# Side-chain recognition between a nanobody and ribosomal protein S17

The target was 30S ribosomal protein S17 from *Rhizoctonia solani*.

Target sequence: MPPLILKGIVTKAGFMQKTATVTVTRMVEHPHAHKVIASSKKYLVHDPRNELKTGDECNIQNCPPVSARKRFKLLSIVKKARSSGTPVAVGQPASPA

Starting nanobody, numbered sequentially like the target: QVQLVESGGGLVQAGGSLRLSCTASGYTGVFEEMAWYRQAPGKERELVAAILIDGSAKYADSVKGRFTISRDNTKNTVSLQMDSLKPEDTAVYYCNADIFYPRDYGLDDFWGQGTQVTVSS

Here is the predicted structure of the unmutated complex.
């Protein structure tokens, strides 16, 4: 199968060695309405040099499983986050359902 | 429906201790990561401590040596032992847990409603 490349925002980094959590958001058409909505999925990403910081925008690529929970690797960093503070406020629970 | 319920918050004098507990219901598997976050009035929510499925833990620098996170995978419970509490630890503490989906290697996370911890001087 061809490689799968996804772009997302790092939402957790520096907790596990060589691992970051990347949130990938896609725009999809709502199945019950003629509206485009956001749909997000998180992935554990292999970052062997610990380059990723929370807030970075990056490309990730599927790969053979690096561990039981990881089959994506860091491909490239698209945009670095700003250095002021941790942007954990974006982790606020969205209104569910 | 996954629900996380925190308990153990309250008012305590500086130098004292509290133990927070969070129990999950509506999920029979084992969470990938369980964590405690906190948010003080007027500040951003910050990670306090997290613990992985294999038992390895990480702490914010401000709580290292004073707080201990633990988990019981058979009861889907995570606990935070908070010792040597300071007024700066005053915040609402939130439980967070991730479910891992092996089919697509994706994650979803869930949040509790929070429990207030107030440390008086």
């Amino acid at each position: 199968m061809p490689p799968l490349i996804l772009k997302g925002i790092v939402t957790k980094a520096g907790f596990m060695q060589k691992t970051a959590t990347v949130t990938v958001t896609r725009m999809v058409e709502h199945p019950h309405a003629h509206k485009v909505i956001a749909s997000s999925k998180k992935y554990l990403v292999h970052d062997p040099r610990n380059e990723l910081k929370t807030g970075d925008e990056c490309n990730i690529q599927n790969c053979p499983p690096v561990s039981a929970r990881k089959r994506f690797k860091l491909l490239s960093i698209v945009k670095k986050a700003r250095s002021s503070g941790t942007p954990v406020a974006v982790g606020q629970p969205a209104s569910p359902a | 429906q996954v629900q996380l319920v925190e308990s153990g918050g309250g008012l305590v004098q500086a130098g004292g201790s509290l133990r927070l507990s969070c129990t999950a219901s509506g999920y029979t598997g084992v969470f990938e990561e369980m964590a405690w976050y906190r948010q003080a009035p007027g500040k951003e929510r910050e990670l306090v401590a997290a613990i992985l499925i294999d038992g390895s833990a990480k702490y914010a620098d401000s709580v290292k040596g004073r707080f201990t996170i633990s988990r019981d995978n058979t009861k889907n419970t995570v606990s935070l032992q908070m010792d040597s509490l300071k007024p700066e630890d005053t915040a609402v503490y939130y439980c967070n847990a991730d479910i891992f989906y092996p089919r697509d290697y994706g994650l979803d996370d869930f949040w509790g409603q929070g429990t207030q911890v107030t440390v008086s001087s």

All structures and outcomes came from computation, and none was measured in the laboratory.

## 1. K58M

The CDR2 substitution K58M left predicted affinity about level with that of the starting design. Methionine packed against target F15 as lysine had, suggesting that this contact did not require a charge. Elsewhere, binder D98 and D108 gained salt bridges to target K42 and K41, respectively, without evident benefit. Lysine was retained.

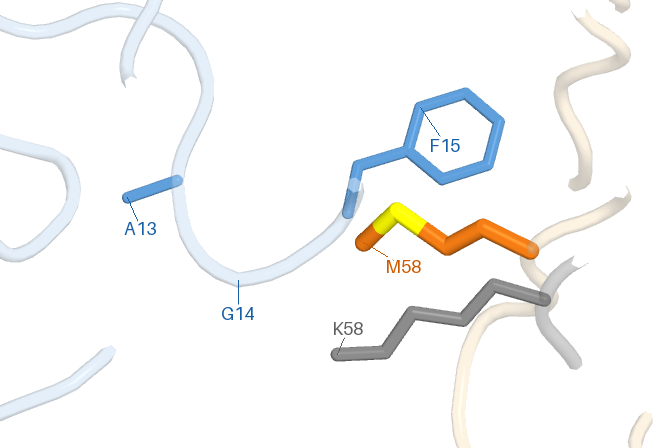
K58M near target A13, G14 and F15, with the old side chain in gray, the new one in orange and target residues in blue. The close-ups each come from a single predicted structure, whose polar contacts are dashed; the discussion ignores those that don't recur across predictions.

## 2. I51V

The I51V mutant scored much like the starting design. Neither isoleucine nor valine made a lasting contact with the target from this CDR2 position, which probably explains why losing a carbon mattered so little. The substitution was not kept.

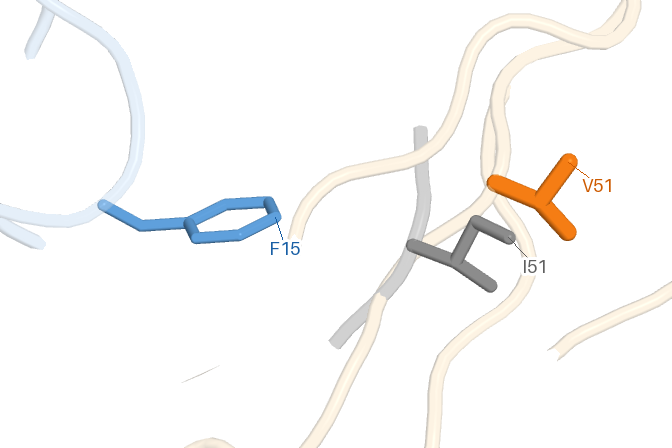
I51V, shown with target F15.

## 3. L52F

With L52F, also in CDR2, predicted binding was essentially unchanged. Leucine had no persistent contact with the target, and the larger phenylalanine only grazed target M16. The ring apparently fitted without burying much additional surface, and leucine stayed.

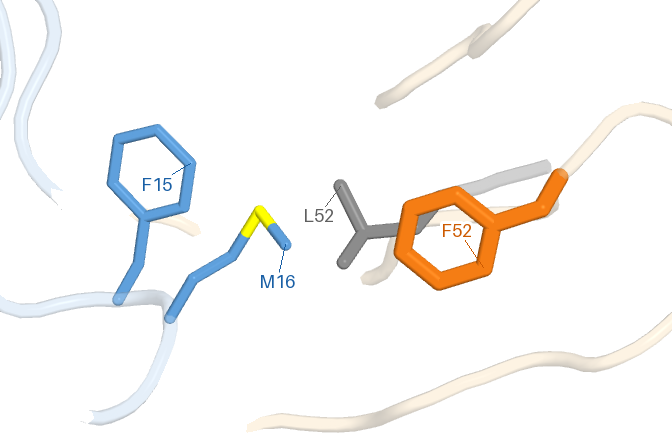
L52F beside target F15 and M16.

## 4. Y105I

The CDR3 mutant Y105I was predicted to bind worse than the starting design and was rejected. Tyrosine had packed against the target loop residues R69, K70 and R71, whereas the isoleucine mutant could not be placed reliably on the target. An aromatic ring can lie along the long side chains of arginine and lysine, and a compact aliphatic group may have been a poor replacement.

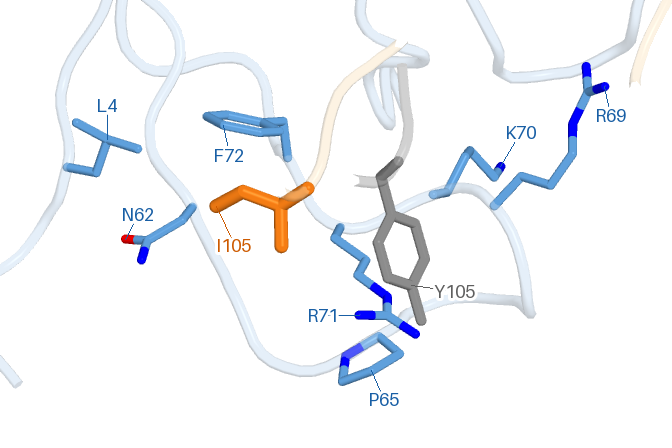
Y105I among target residues including P65, R69, K70 and R71.

## 5. A50V

Predicted affinity held roughly steady after A50V in CDR2. Both side chains rested against target F15, so there seemed to be room for two more methyl groups but little to gain from them. A new salt bridge between binder D108 and target K41 brought no clear advantage, and the starting design remained the best so far.

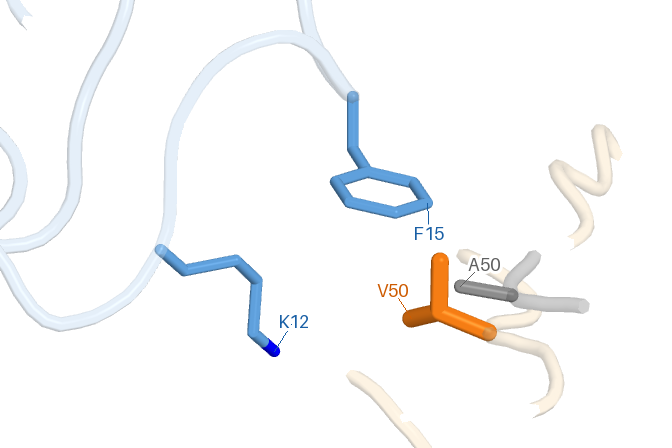
A50V with target K12 and F15.

## 6. F100Y

F100Y, in CDR3, was inferior by the score and was discarded. Phenylalanine had packed against target R69, but with tyrosine the binding mode became uncertain. The added hydroxyl may have been crowded or left without a hydrogen-bond partner, although no dependable structure was available to show this.

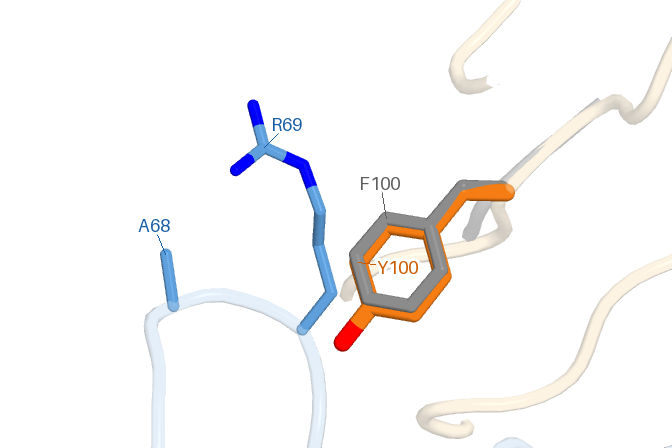
F100Y next to target A68 and R69.

## 7. G106S

The CDR3 substitution G106S raised predicted affinity above that of the starting design. Glycine had only brushed target K42 and Y43, while serine packed against K41 and Y43 on the same strand. A small side chain probably filled vacant space, and replacing glycine may also have restrained the loop. This mutant became the best design so far.

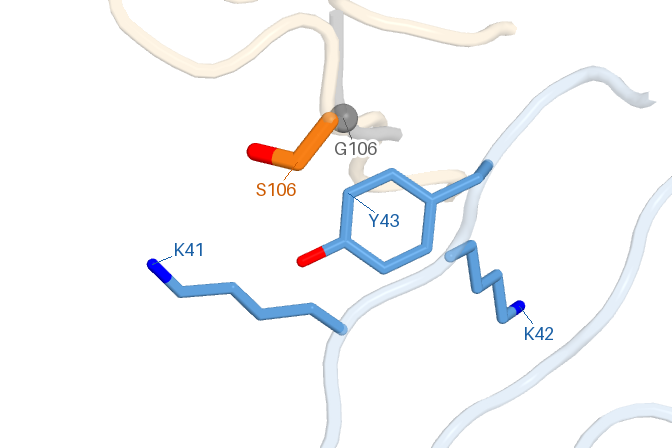
G106S alongside target K41, K42 and Y43.

## 8. E33F

Adding E33F in CDR1 made no appreciable difference to the score. Glutamate had packed against target F15, and phenylalanine kept this contact while also reaching target K12. The broader packing may have compensated for removing an acid from a basic neighborhood. The substitution was not carried forward.

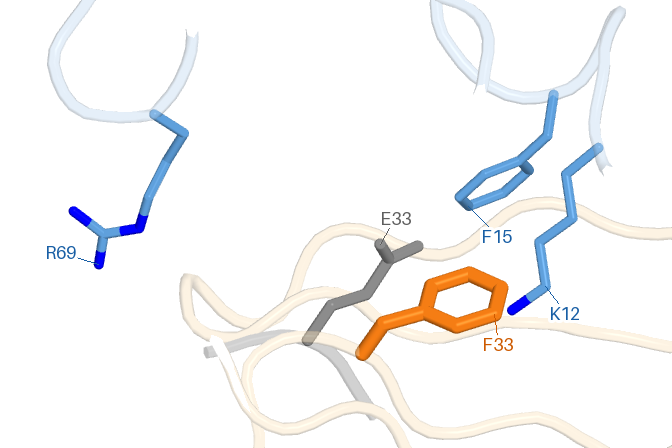
E33F with target K12, F15 and R69.

## 9. Y105Q

Y105Q was predicted to bind far more weakly than the best design so far. The tyrosine's packing against target R69, K70 and R71 gave way to a complex with no well-defined arrangement. Polar glutamine had now failed along with nonpolar isoleucine, which pointed to the broad ring as the likely requirement. Tyrosine was kept.

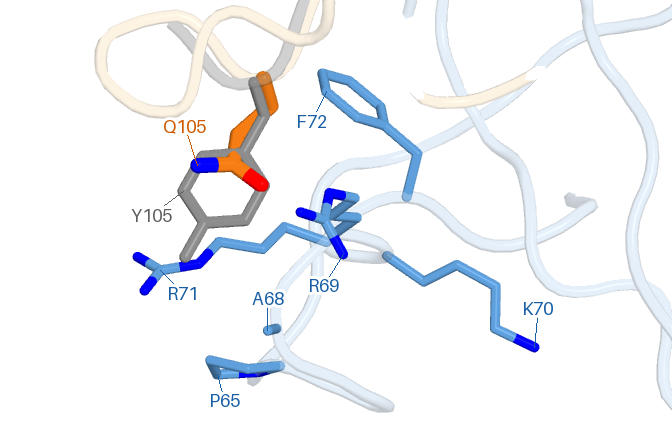
Y105Q at the target loop containing R69, K70 and R71.

## 10. E33G

Predicted affinity fell with E33G, and the mutant was dropped. The glutamate's packing against target F15 disappeared, leaving glycine with only a marginal contact to target R69. Binder D109 gained a salt bridge to target K12, but this did not make up the loss. Since phenylalanine had been tolerated, the missing bulk against F15 was a likelier cause than the missing charge alone.

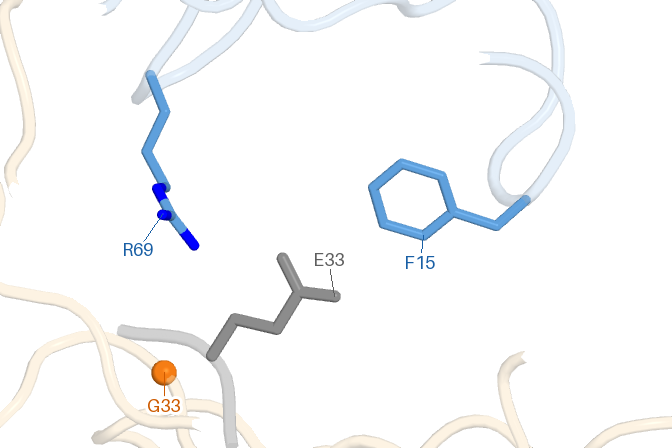
E33G near target F15 and R69.

## 11. F100M

The F100M mutant had lower predicted affinity than the best design so far and was set aside. Phenylalanine's contact with target R69 had no reliable counterpart, because the modelled complex was poorly determined. Taken with F100Y, this suggested that the site preferred a flat, unsubstituted ring to either a flexible chain or a hydroxylated ring.

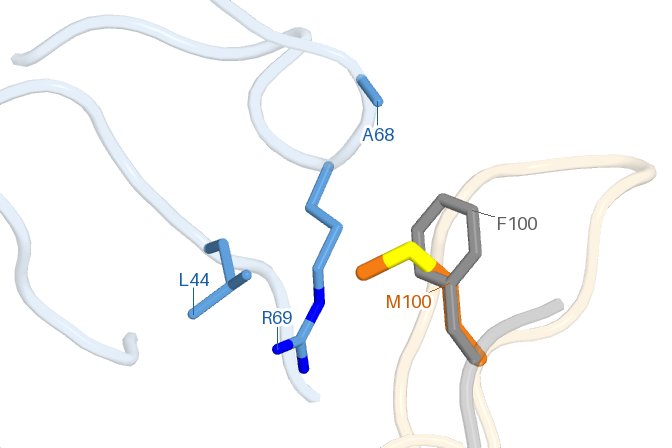
F100M with target L44, A68 and R69.

## 12. L107Q

L107Q, in CDR3, was predicted to bind worse, so leucine was retained. Both residues formed a main-chain hydrogen bond with the backbone of target K42 and packed against target K42 and L44. The contacts alone therefore did not explain the decline. Plausibly, a polar amide was less suited than leucine to lying against L44 and the hydrocarbon stem of K42.

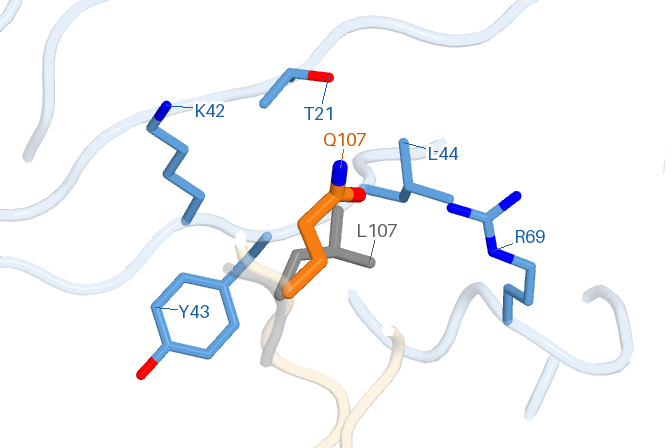
L107Q facing target residues including K42, Y43 and L44.

## 13. D109E

With D109E in CDR3, the nanobody was predicted to bind more tightly. Glutamate preserved both the packing and the salt bridge that aspartate had made with target K42, but the binder shifted on the target. The extra methylene may have allowed the ion pair to persist in a better overall fit, though the local contacts did not establish this. The best design so far now carried G106S and D109E.

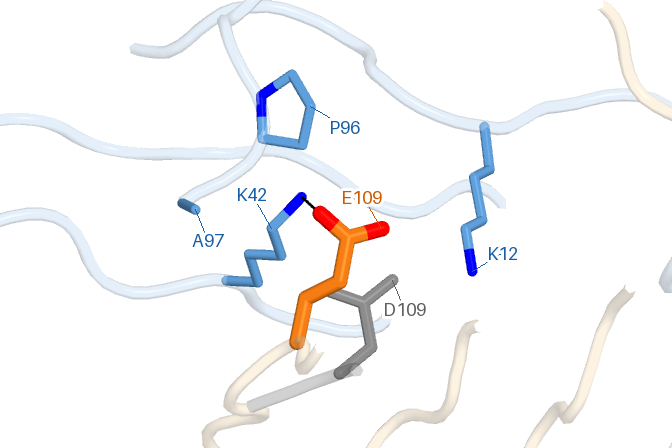
D109E with target residues including K12 and K42.

## 14. Y105E

Y105E was far inferior by the score and was not adopted. The tyrosine had still been packed against target R69, K70 and R71, and glutamate yielded no trustworthy model of the complex. An acid might seem a natural partner for three basic residues, but charge apparently could not replace the aromatic surface, which all three substitutes lacked.

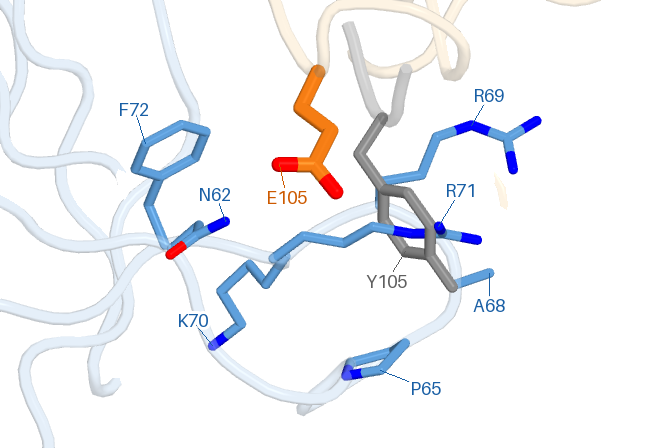
Y105E at the target loop containing R69, K70 and R71.

## 15. S106T

Predicted affinity rose with S106T. In the best design so far, serine packed only against target Y43, whereas threonine engaged both K41 and Y43, probably helped by its extra methyl group. The gain came even though binder D104 lost its salt bridge to target K41, and binder E109 lost its packing against target K42 while keeping the ion pair. Threonine was carried forward together with E109.

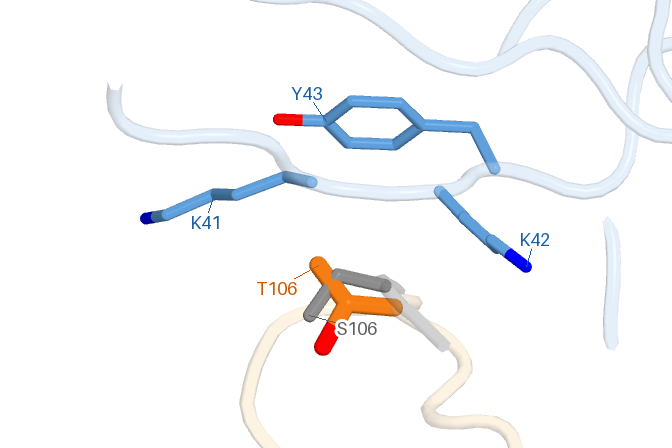
S106T alongside target K41, K42 and Y43.

## 16. L52G

The L52G mutant was predicted to bind much worse and was rejected. Although leucine had lacked a stable contact in the starting design, it now packed against target F15 and M16. Glycine made only a glancing contact with F15, presumably leaving this hydrophobic patch uncovered. The earlier tolerance of phenylalanine was also consistent with a preference for nonpolar bulk here.

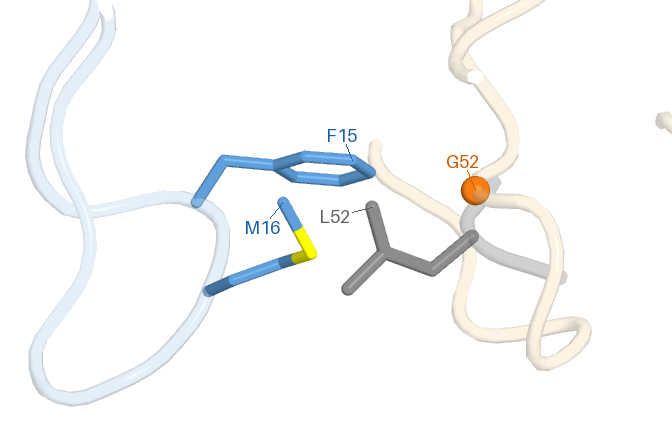
L52G beside target F15 and M16.

## 17. E32Y

The CDR1 substitution E32Y lowered predicted affinity. Glutamate had packed against target M16 and R69 and formed a salt bridge with the arginine. Tyrosine still lay against R69 and reached target L44, but gave up both the ion pair and the M16 contact. The new packing seemingly did not repay these losses, and glutamate stayed.

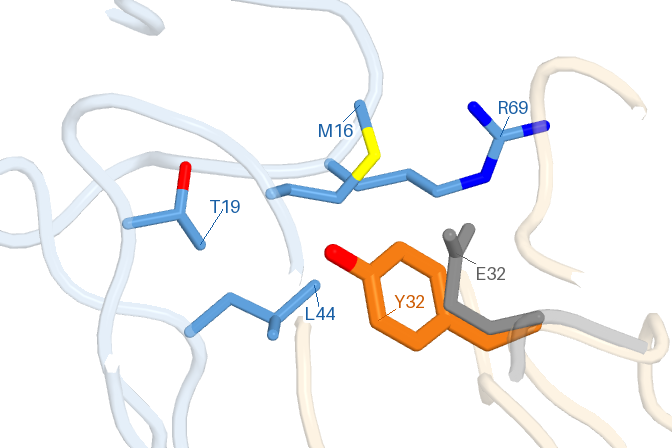
E32Y among target M16, T19, L44 and R69.

## 18. E33T

E33T was predicted to bind far more weakly than the best design so far and was not kept. In that design, glutamate formed a salt bridge with target K12 as well as packing against target F15. Threonine lost the bridge and scarcely reached the ring. Binder Y37 and L47 gained packing against F15, and binder K58 a hydrogen bond to its backbone, without rescuing the mutant. Together with the glycine and phenylalanine results, this suggested that position 33 needed a side chain large enough to reach across to F15.

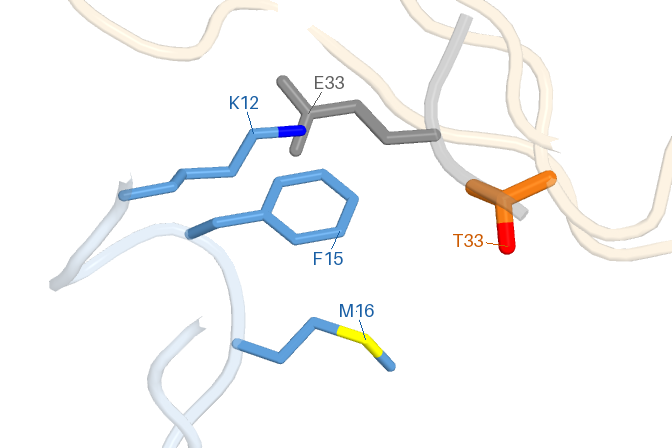
E33T with target K12, F15 and M16.

## The final design and the target's preferences

The best design overall was that of mutant 15, which differed from the start by G106T and D109E. It was far superior to the starting nanobody by the score, although its interface was predicted with only moderate confidence.

Final sequence: QVQLVESGGGLVQAGGSLRLSCTASGYTGVFEEMAWYRQAPGKERELVAAILIDGSAKYADSVKGRFTISRDNTKNTVSLQMDSLKPEDTAVYYCNADIFYPRDYTLDEFWGQGTQVTVSS

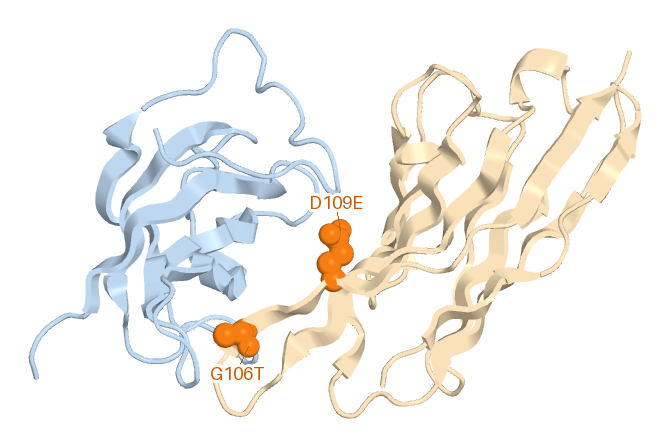
The final complex, with the target in pale blue, the binder in pale orange and the side chains that differ from the start as orange spheres.

The predictions favored aromatic rings against the target's basic loop: tyrosine at binder position 105 for target R69, K70 and R71, and phenylalanine at 100 for R69. Along the target strand from K41 to L44, they favored threonine at binder position 106, ahead of serine and glycine, and leucine at 107, which combined a backbone hydrogen bond with nonpolar packing. Target F15 and M16 were best covered by a bulky hydrophobic residue at binder position 52, whereas the substitutions at 50, 51 and 58 made little difference.

Acids were favored where they could pair with a particular target residue: binder E32 with R69, E33 with K12, and E109, in preference to aspartate, with K42. Binder D98 also paired with target K12 but was never varied. The changes to avoid, according to the predictions, were removing the ring at binder position 105 or 100, adding a hydroxyl at 100, shrinking 33 or 52, and placing glutamine at 107 or tyrosine at 32. Additional salt bridges did not by themselves ensure higher predicted affinity, and they seemed most useful when the packing around them was preserved.